# Fitting an antibody to a charged patch and its neighbouring loops on SH3BGRL

This site on the human adapter protein SH3BGRL poses a mixed chemical problem. A helix presents arginines and a lysine beside glutamates, so a charge that suits one neighbour may repel the next. The adjacent loops offer exposed backbone, prolines and a tyrosine ring, which call for hydrogen bonds and a close fit.

Target sequence: VIRVYIASSSGSTAIKKKQQDVLGFLEANKIGFEEKDIAANEENRKWMRENVPENSRPATGYPLPPQIFNESQYRGDYDAFFEARENNAVYAFLGLTAPPGSKEAEVQAKQQA

Starting antibody Fv: VH: EVQLVESGAEVKKPGSSVKVSCKASGYTFSNYAISWVRQAPGQGPEWMGWIIPILGIANYAPKFQGRVTITADDFAGTVYMELSSLRSEDTAMYYCARDEYWDSGMDVWGKGTTVTVSS VL: QSVLTQPPSVSAAPGQKVTISCSGSSSNIGNNYVSWYQQLPGTAPKLLIYDNNKRPSGIPDRFSGSKSGTSATLGITGLQTGDEANYYCGTWDSSLSAGVVFGGGTKLTVL

Here is the predicted structure of the unmutated complex.
Amino acid sequence: VIRVYIASSSGSTAIKKKQQDVLGFLEANKIGFEEKDIAANEENRKWMRENVPENSRPATGYPLPPQIFNESQYRGDYDAFFEARENNAVYAFLGLTAPPGSKEAEVQAKQQA
Amino acid sequence: EVQLVESGAEVKKPGSSVKVSCKASGYTFSNYAISWVRQAPGQGPEWMGWIIPILGIANYAPKFQGRVTITADDFAGTVYMELSSLRSEDTAMYYCARDEYWDSGMDVWGKGTTVTVSS
Amino acid sequence: QSVLTQPPSVSAAPGQKVTISCSGSSSNIGNNYVSWYQQLPGTAPKLLIYDNNKRPSGIPDRFSGSKSGTSATLGITGLQTGDEANYYCGTWDSSLSAGVVFGGGTKLTVL
């Protein structure tokens, strides 16, 4: 299952928008997911801190939401998600198979030539 | 260089309030929490609460719940701590400290500012 | 009456080693990362150890930390007169009114 770590009470408009973009995409595409709120739940904050890879952390401070996992496997942050969407590779980014007939499935078929 | 600078020392009467500021510089303000820690003469440090600006939350130690308010101005890079209903036992050195909001510890401390409560 | 219990003092000669204990419970040390702070006279506390056993940049490797169960230990080897200070453990406490708690402090005297 896809797990998205979010801060429900974030004071940042940019973070709120990024979280909504990720969650909205998953909802619109009927991709099952769980929200893991780090603002009210210290166990979720701790888990996110321990499981975002060192090479995916910012130069200062700790990684900011949203952070995307498939089960316990780290997939990336918002920038990685956005880049995957721009390249029609979101299902691959999530570690899922693109639906037959989708634009992503067509792009993958063309790239195999 | 990462720096935290508290506002100047204050002398207050019992029953009044004090508001101390903490100006942060040299780092991305919103990526870290700011804790307020006080230390009465001859005592160990005592955590009062923290604010995590990027997450939009502040939490307070039970002892100070109802008397302390911690706020932030993200544009100014400044955190404020207001302590109300002051008593003589609130006389202490007050520190702001940069705290990783993942419970990693307080890696940068201000020099502290004295609040003295006397009649 | 600190939530975290430390011995009030320890002492040793220059060049020797000491350990400083910090005892807590499952709601604090048992399930959360421990940090250690040095406070030299007249100064603010300084972070020595974070995440149980990691040193910030600039802290010499003669300072070490460990955690077992609900107890944490700060180790200091090669004692120097400049190590004479108060030492505090700190951690998150996950009980009903969650927050950071500190130990009562240990005064290290270097004889």

All structures and effects on binding described here came from computational prediction, not from experiments. Antibody residues carry the prefix H: for the heavy chain or L: for the light chain, and unprefixed residues belong to the target. Numbering is sequential along each chain.

## Mutant 1

L:Asp51Gln in CDR-L2 and L:Trp92Lys in CDR-L3 together left the ranking about the same. Neither this mutant nor the starting design could be placed reliably on the target, so there were no contacts to interpret. The starting design remained the current lead.

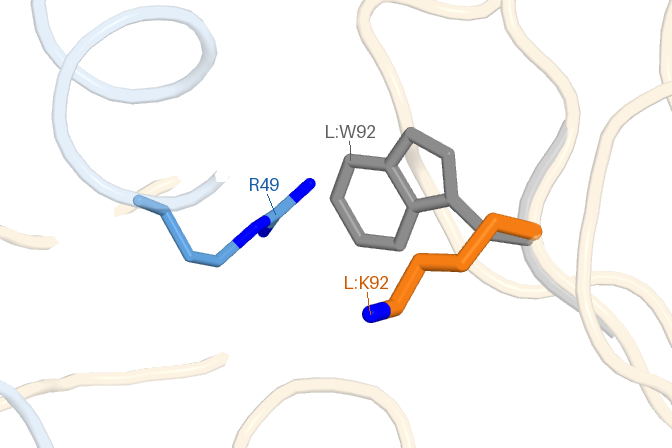
L:Trp92Lys near target Arg49, with the old binder laid onto the new pose, the old side chain in gray, the new one in orange and the target in blue. Throughout, dashed lines are the polar contacts of just the one model drawn; a bond that most other predictions lack is treated as absent in the text.

## Mutant 2

With H:Tyr32Thr in CDR-H1 and H:Leu55Ser in CDR-H2, the design ranked as poorly as the current lead. Exchanging these larger side chains for small hydroxyl-bearing ones left the pose uncertain, and neither mutation was kept.

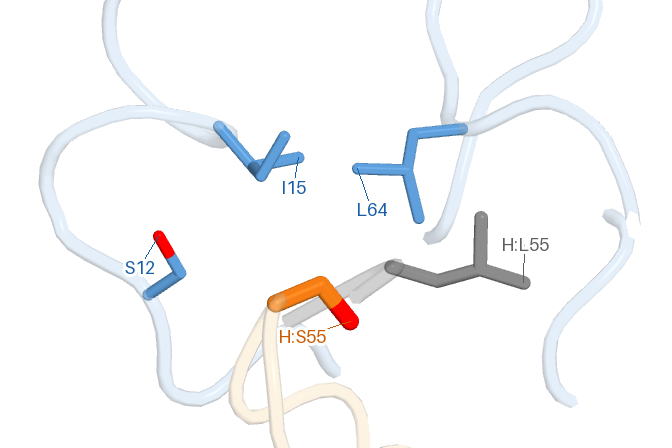
H:Leu55Ser near target Ser12, Ile15 and Leu64, with the old binder laid onto the new pose.

## Mutant 3

The pairing of H:Tyr27Gly in CDR-H1 with L:Ser35His in CDR-L1 was predicted to improve binding. A defined pose emerged, yet neither new residue touched the target consistently. An indirect effect on loop shape is plausible, but the contacts did not explain the gain. This mutant became the current lead.

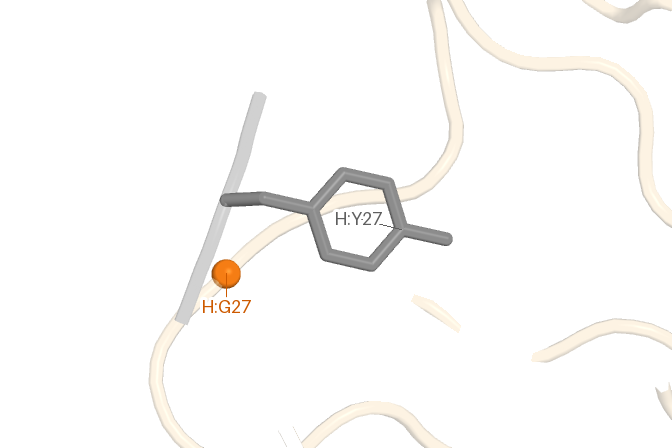
H:Tyr27Gly, with the old binder laid onto the new pose and no target residue close enough to draw.

## Mutant 4

H:Gly56Thr in CDR-H2 and L:Tyr33Glu in CDR-L1 were jointly predicted to impair binding. In the current lead, the glycine grazed target Ser9, Ser10 and Gly11, while the tyrosine lay against Arg49. The mutant no longer had a reliable pose and was dropped. Threonine may have crowded the loop, or glutamate may have been a poor substitute for a ring resting on arginine, despite its complementary charge.

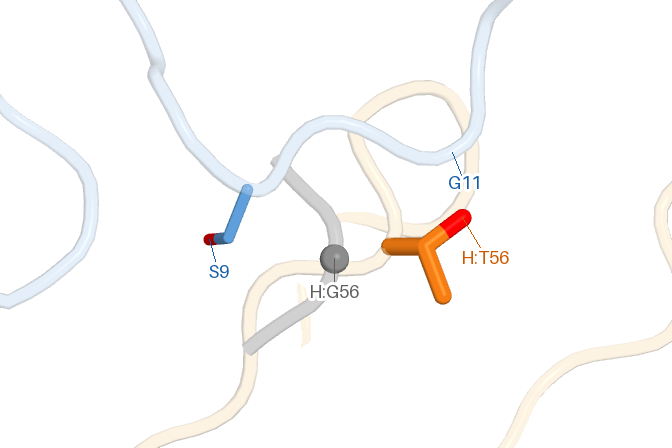
H:Gly56Thr beside target Ser9 and Gly11.

## Mutant 5

With H:Asp103Glu in CDR-H3 and the reversion L:His35Ser, the modelled interface improved. The aspartate had only brushed target Arg49, whereas the longer glutamate formed a salt bridge with Arg45. Neither residue at L:35 made a lasting target contact. The new ion pair may have helped, though its effect could not be separated from the reversion. Both mutations entered the current lead.

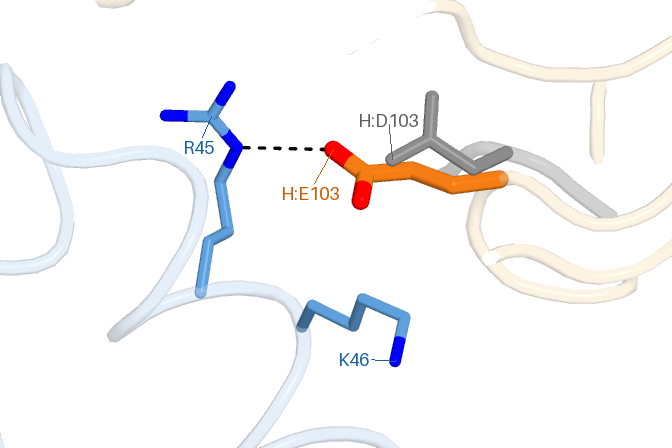
H:Asp103Glu beside target Arg45 and Lys46.

## Mutant 6

H:Asn59Lys in CDR-H2 was predicted to be harmless but brought no clear gain. A glancing contact with target Arg45 gave way to an equally faint one with Glu42. Elsewhere, the backbones of H:Tyr101 and H:Trp102 gained hydrogen bonds to Tyr62, and L:Asn32 bonded to Lys46. These additions did not translate into a better ranking, and the current lead stayed.

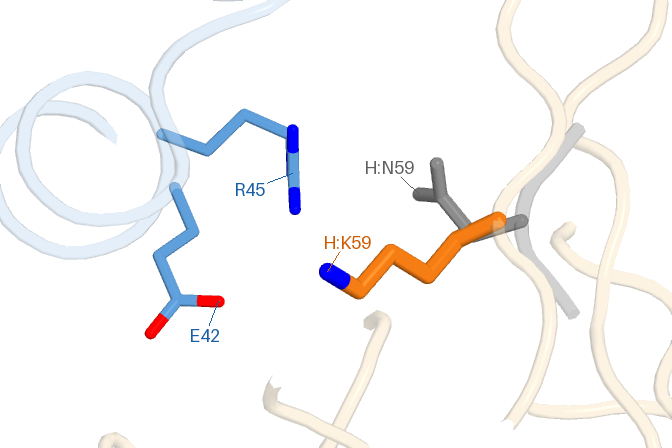
H:Asn59Lys beside target Glu42 and Arg45.

## Mutant 7

A mutant carrying H:Gly27Phe, H:Glu103Asp and L:Ser94Thr ranked worse. The shortened acid at H:103 paired with target Arg49 instead of Arg45, and the CDR-L3 threonine lost the serine's hydrogen bond to Glu42. Position H:27 still made no steady contact. New packing of H:Leu55 on Ala7 and H:Tyr101 on Arg49 evidently did not compensate. No single mutation could be blamed, and all were discarded.

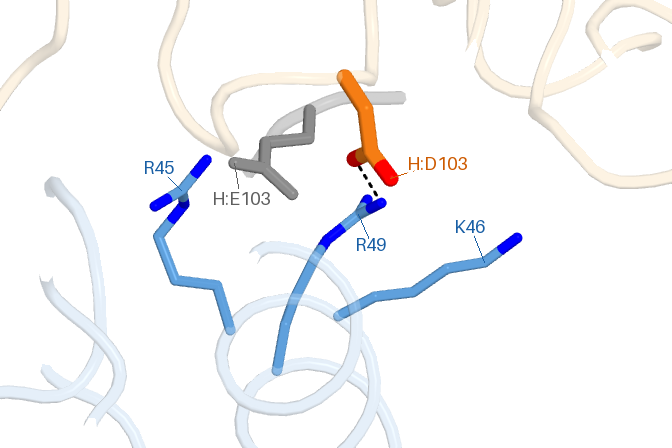
H:Glu103Asp beside target Arg45, Lys46 and Arg49.

## Mutant 8

When H:Glu103Tyr, H:Ser104Asp and H:Gly105Ala were introduced into CDR-H3, the modelled interface deteriorated. Tyrosine gave up the salt bridge to target Arg45 and found no other partner. At H:104, a hydrogen bond to Arg49 became a salt bridge, and L:Asn32 gained a hydrogen bond to Lys46. Position H:105 stayed out of contact. Losing the acid at H:103, or glycine's flexibility, may have outweighed the gains. The current lead was retained.

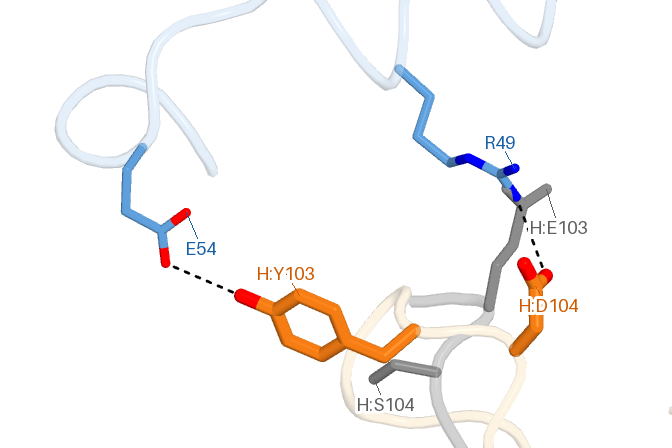
H:Glu103Tyr and H:Ser104Asp near target Arg49 and Glu54, with the old binder laid onto the new pose.

## Mutant 9

A mutant carrying H:Glu103Asp, L:Asn32Gln and L:Val100Trp was predicted to bind more tightly. The acid at H:103 left target Arg45 to lie against Arg49 and form a salt bridge there. In CDR-L1, the longer glutamine turned a marginal contact with Lys46 into a hydrogen bond. H:Tyr101 also settled against Arg49 and Tyr62 and hydrogen-bonded to Arg57.

Neither residue at L:100 in CDR-L3 engaged the target, so any contribution there was presumably indirect. Because H:Glu103Asp had also appeared in mutant 7, the accompanying mutations probably mattered. All three were carried into the current lead.

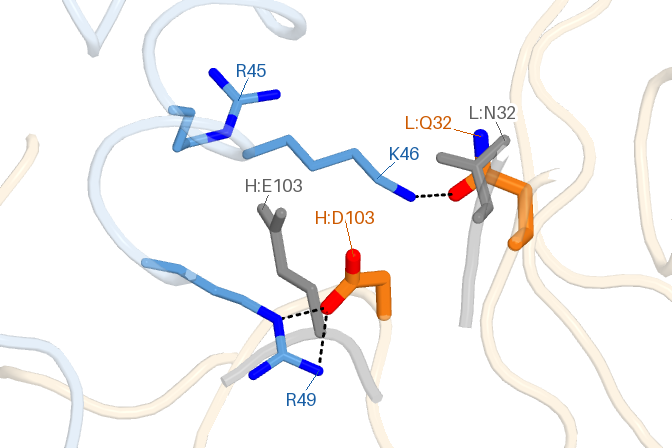
H:Glu103Asp and L:Asn32Gln beside target Arg45, Lys46 and Arg49.

## Mutant 10

H:Ile52Phe in CDR-H2 made little difference to predicted binding. The ring reached target Tyr62, which isoleucine had not, but H:Leu55 lost its own contact with that tyrosine. The packing of H:Asp103 on Arg49 and the hydrogen bond from L:Gln32 to Lys46 also disappeared. This looked like an even trade, and the mutation was not kept.

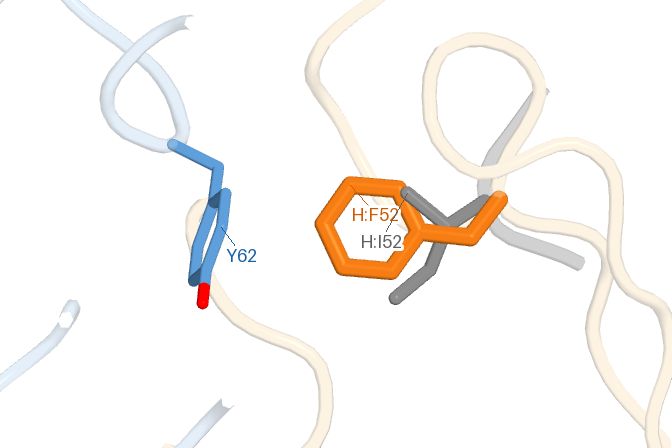
H:Ile52Phe beside target Tyr62.

## Mutant 11

After H:Trp102Glu in CDR-H3, the design ranked about level with the current lead. Tryptophan had rested against target Arg45, Lys46, Arg49 and Tyr62. Glutamate instead formed salt bridges with those arginines and a hydrogen bond to Tyr62, but sat near the like charge of Glu42.

Nearby, H:Ile52 replaced H:Leu55 against Tyr62, H:Tyr101 replaced H:Glu100 against Gly61, the H:Gly56 backbone bonded to Ser9, and H:Asp103 lost its packing on Arg49. Charge pairing seemed roughly to make up for the lost aromatic surface. The current lead kept its tryptophan.

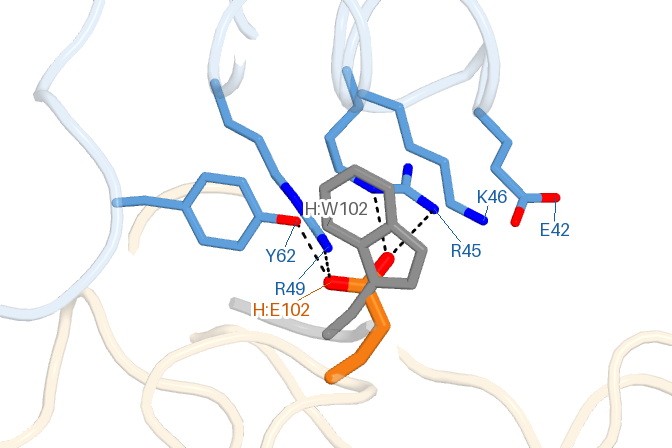
H:Trp102Glu among target Glu42, Arg45, Lys46, Arg49 and Tyr62.

## Mutant 12

Combining H:Ser35His in CDR-H1 with H:Ile52Phe was predicted to be roughly neutral. Position H:35 had no lasting target contact before or after, and phenylalanine again met Tyr62. A backbone hydrogen bond from H:Gly56 to Ser9 appeared while the bond from L:Gln32 to Lys46 vanished, perhaps cancelling out. Neither mutation was adopted.

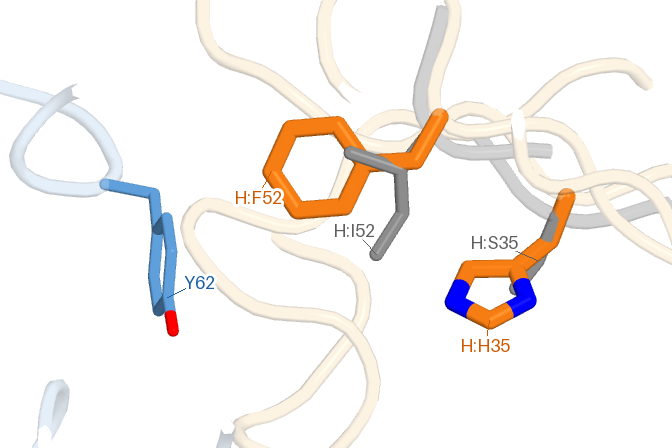
H:Ile52Phe and H:Ser35His shown with target Tyr62.

## Mutant 13

H:Asn31Arg, together with H:Ser35His and H:Ile52Phe, probably ranked worse. The CDR-H1 asparagine had fitted against target Gly61, hydrogen-bonding to the Thr60 backbone and pairing its own backbone with that of Tyr62. Arginine merely leaned on Leu64. H:Tyr32 also lost its packing on Thr60 and Gly61, and H:Leu55 its backbone bond to Ser9, although H:Pro53, H:Ile54 and H:Gly56 gained contacts with Gly11, Ser12 and Ser9, respectively.

Since the other two mutations were neutral in mutant 12, any loss likely came from arginine disturbing this close fit. The current lead was unchanged.

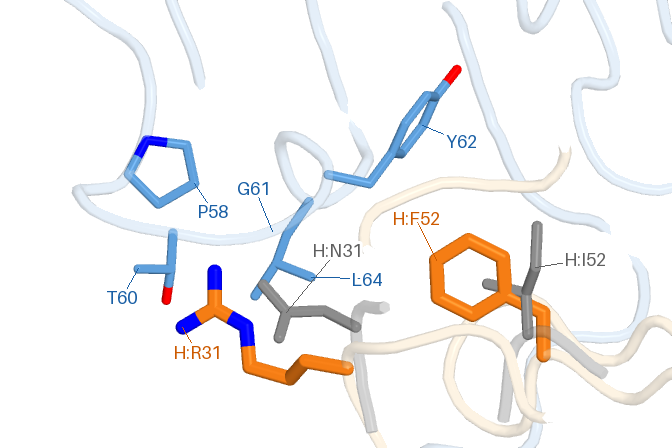
H:Asn31Arg and H:Ile52Phe near target Pro58, Thr60, Gly61, Tyr62 and Leu64.

## Mutant 14

With H:Asn59Lys, L:Ser97Arg and the reversion L:Trp100Val, the antibody was predicted to bind far more weakly. The lysine gained a salt bridge to target Glu42, H:Asn31 gained packing on Tyr62 and Leu64, and H:Trp50 met Arg45. However, H:Leu55 came away from Ile38 and Tyr62, and H:Tyr101 lost its hydrogen bond to Arg57.

Neither CDR-L3 position contacted the target steadily, before or after. As H:Asn59Lys had been harmless in an earlier background, an indirect effect of the light-chain mutations is plausible but unproven. The mutant was discarded.

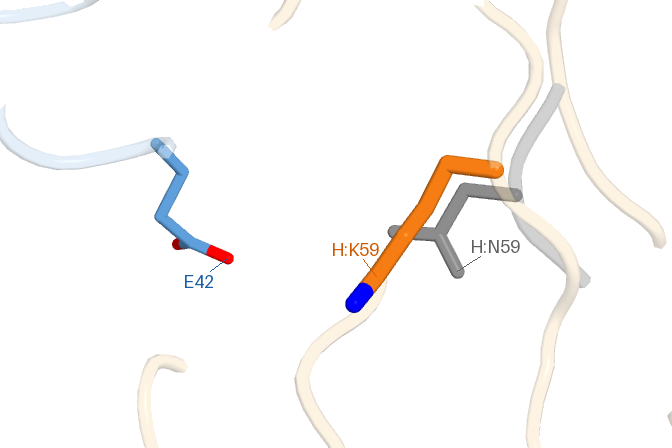
H:Asn59Lys beside target Glu42.

## The resulting design and what the site favors

Mutant 9 was the best design overall and ranked far better than the start, with a moderately confident predicted interface. Its net mutations were H:Tyr27Gly, L:Asn32Gln and L:Val100Trp.

Final sequence: VH: EVQLVESGAEVKKPGSSVKVSCKASGGTFSNYAISWVRQAPGQGPEWMGWIIPILGIANYAPKFQGRVTITADDFAGTVYMELSSLRSEDTAMYYCARDEYWDSGMDVWGKGTTVTVSS VL: QSVLTQPPSVSAAPGQKVTISCSGSSSNIGNQYVSWYQQLPGTAPKLLIYDNNKRPSGIPDRFSGSKSGTSATLGITGLQTGDEANYYCGTWDSSLSAGWVFGGGTKLTVL

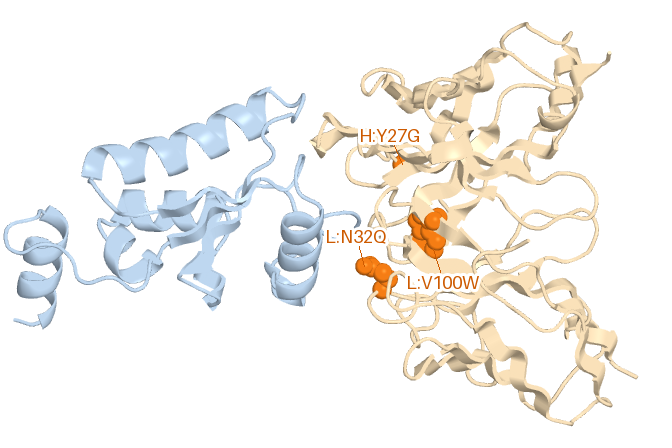
The whole final complex, with the target in pale blue, the binder in pale orange and side chains that differ from the start as orange spheres.

Along the target helix, the predictions favor aromatic surfaces combined with acids. Arg49 was surrounded by H:Tyr101, H:Trp102 and L:Tyr33 and formed salt bridges with H:Asp103 and L:Asp51. Either acid could serve at H:103, depending on context, and glutamate did about as well as tryptophan at H:102. Hydrogen-bond donors completed this face, with L:Trp92 at Glu42 and L:Tyr33 at Glu50, while the amide of L:Gln32 suited Lys46.

At the target loops, the predictions favor a compact polar residue at H:31 and a tyrosine at H:32 against Thr60 and Gly61. Aliphatic side chains suited CDR-H2, where H:Ile54 met Ile15, H:Leu55 met Ile38, Tyr62 and Pro65, and H:Ile57 met Ala39.

The predictions also favor keeping H:Gly27 and L:Trp100, although neither touched the target steadily and neither was tested alone. They caution against a long arginine at H:31, against combinations that remove the L:33 ring or the H:103 acid, and against accepting a new salt bridge at the cost of established packing.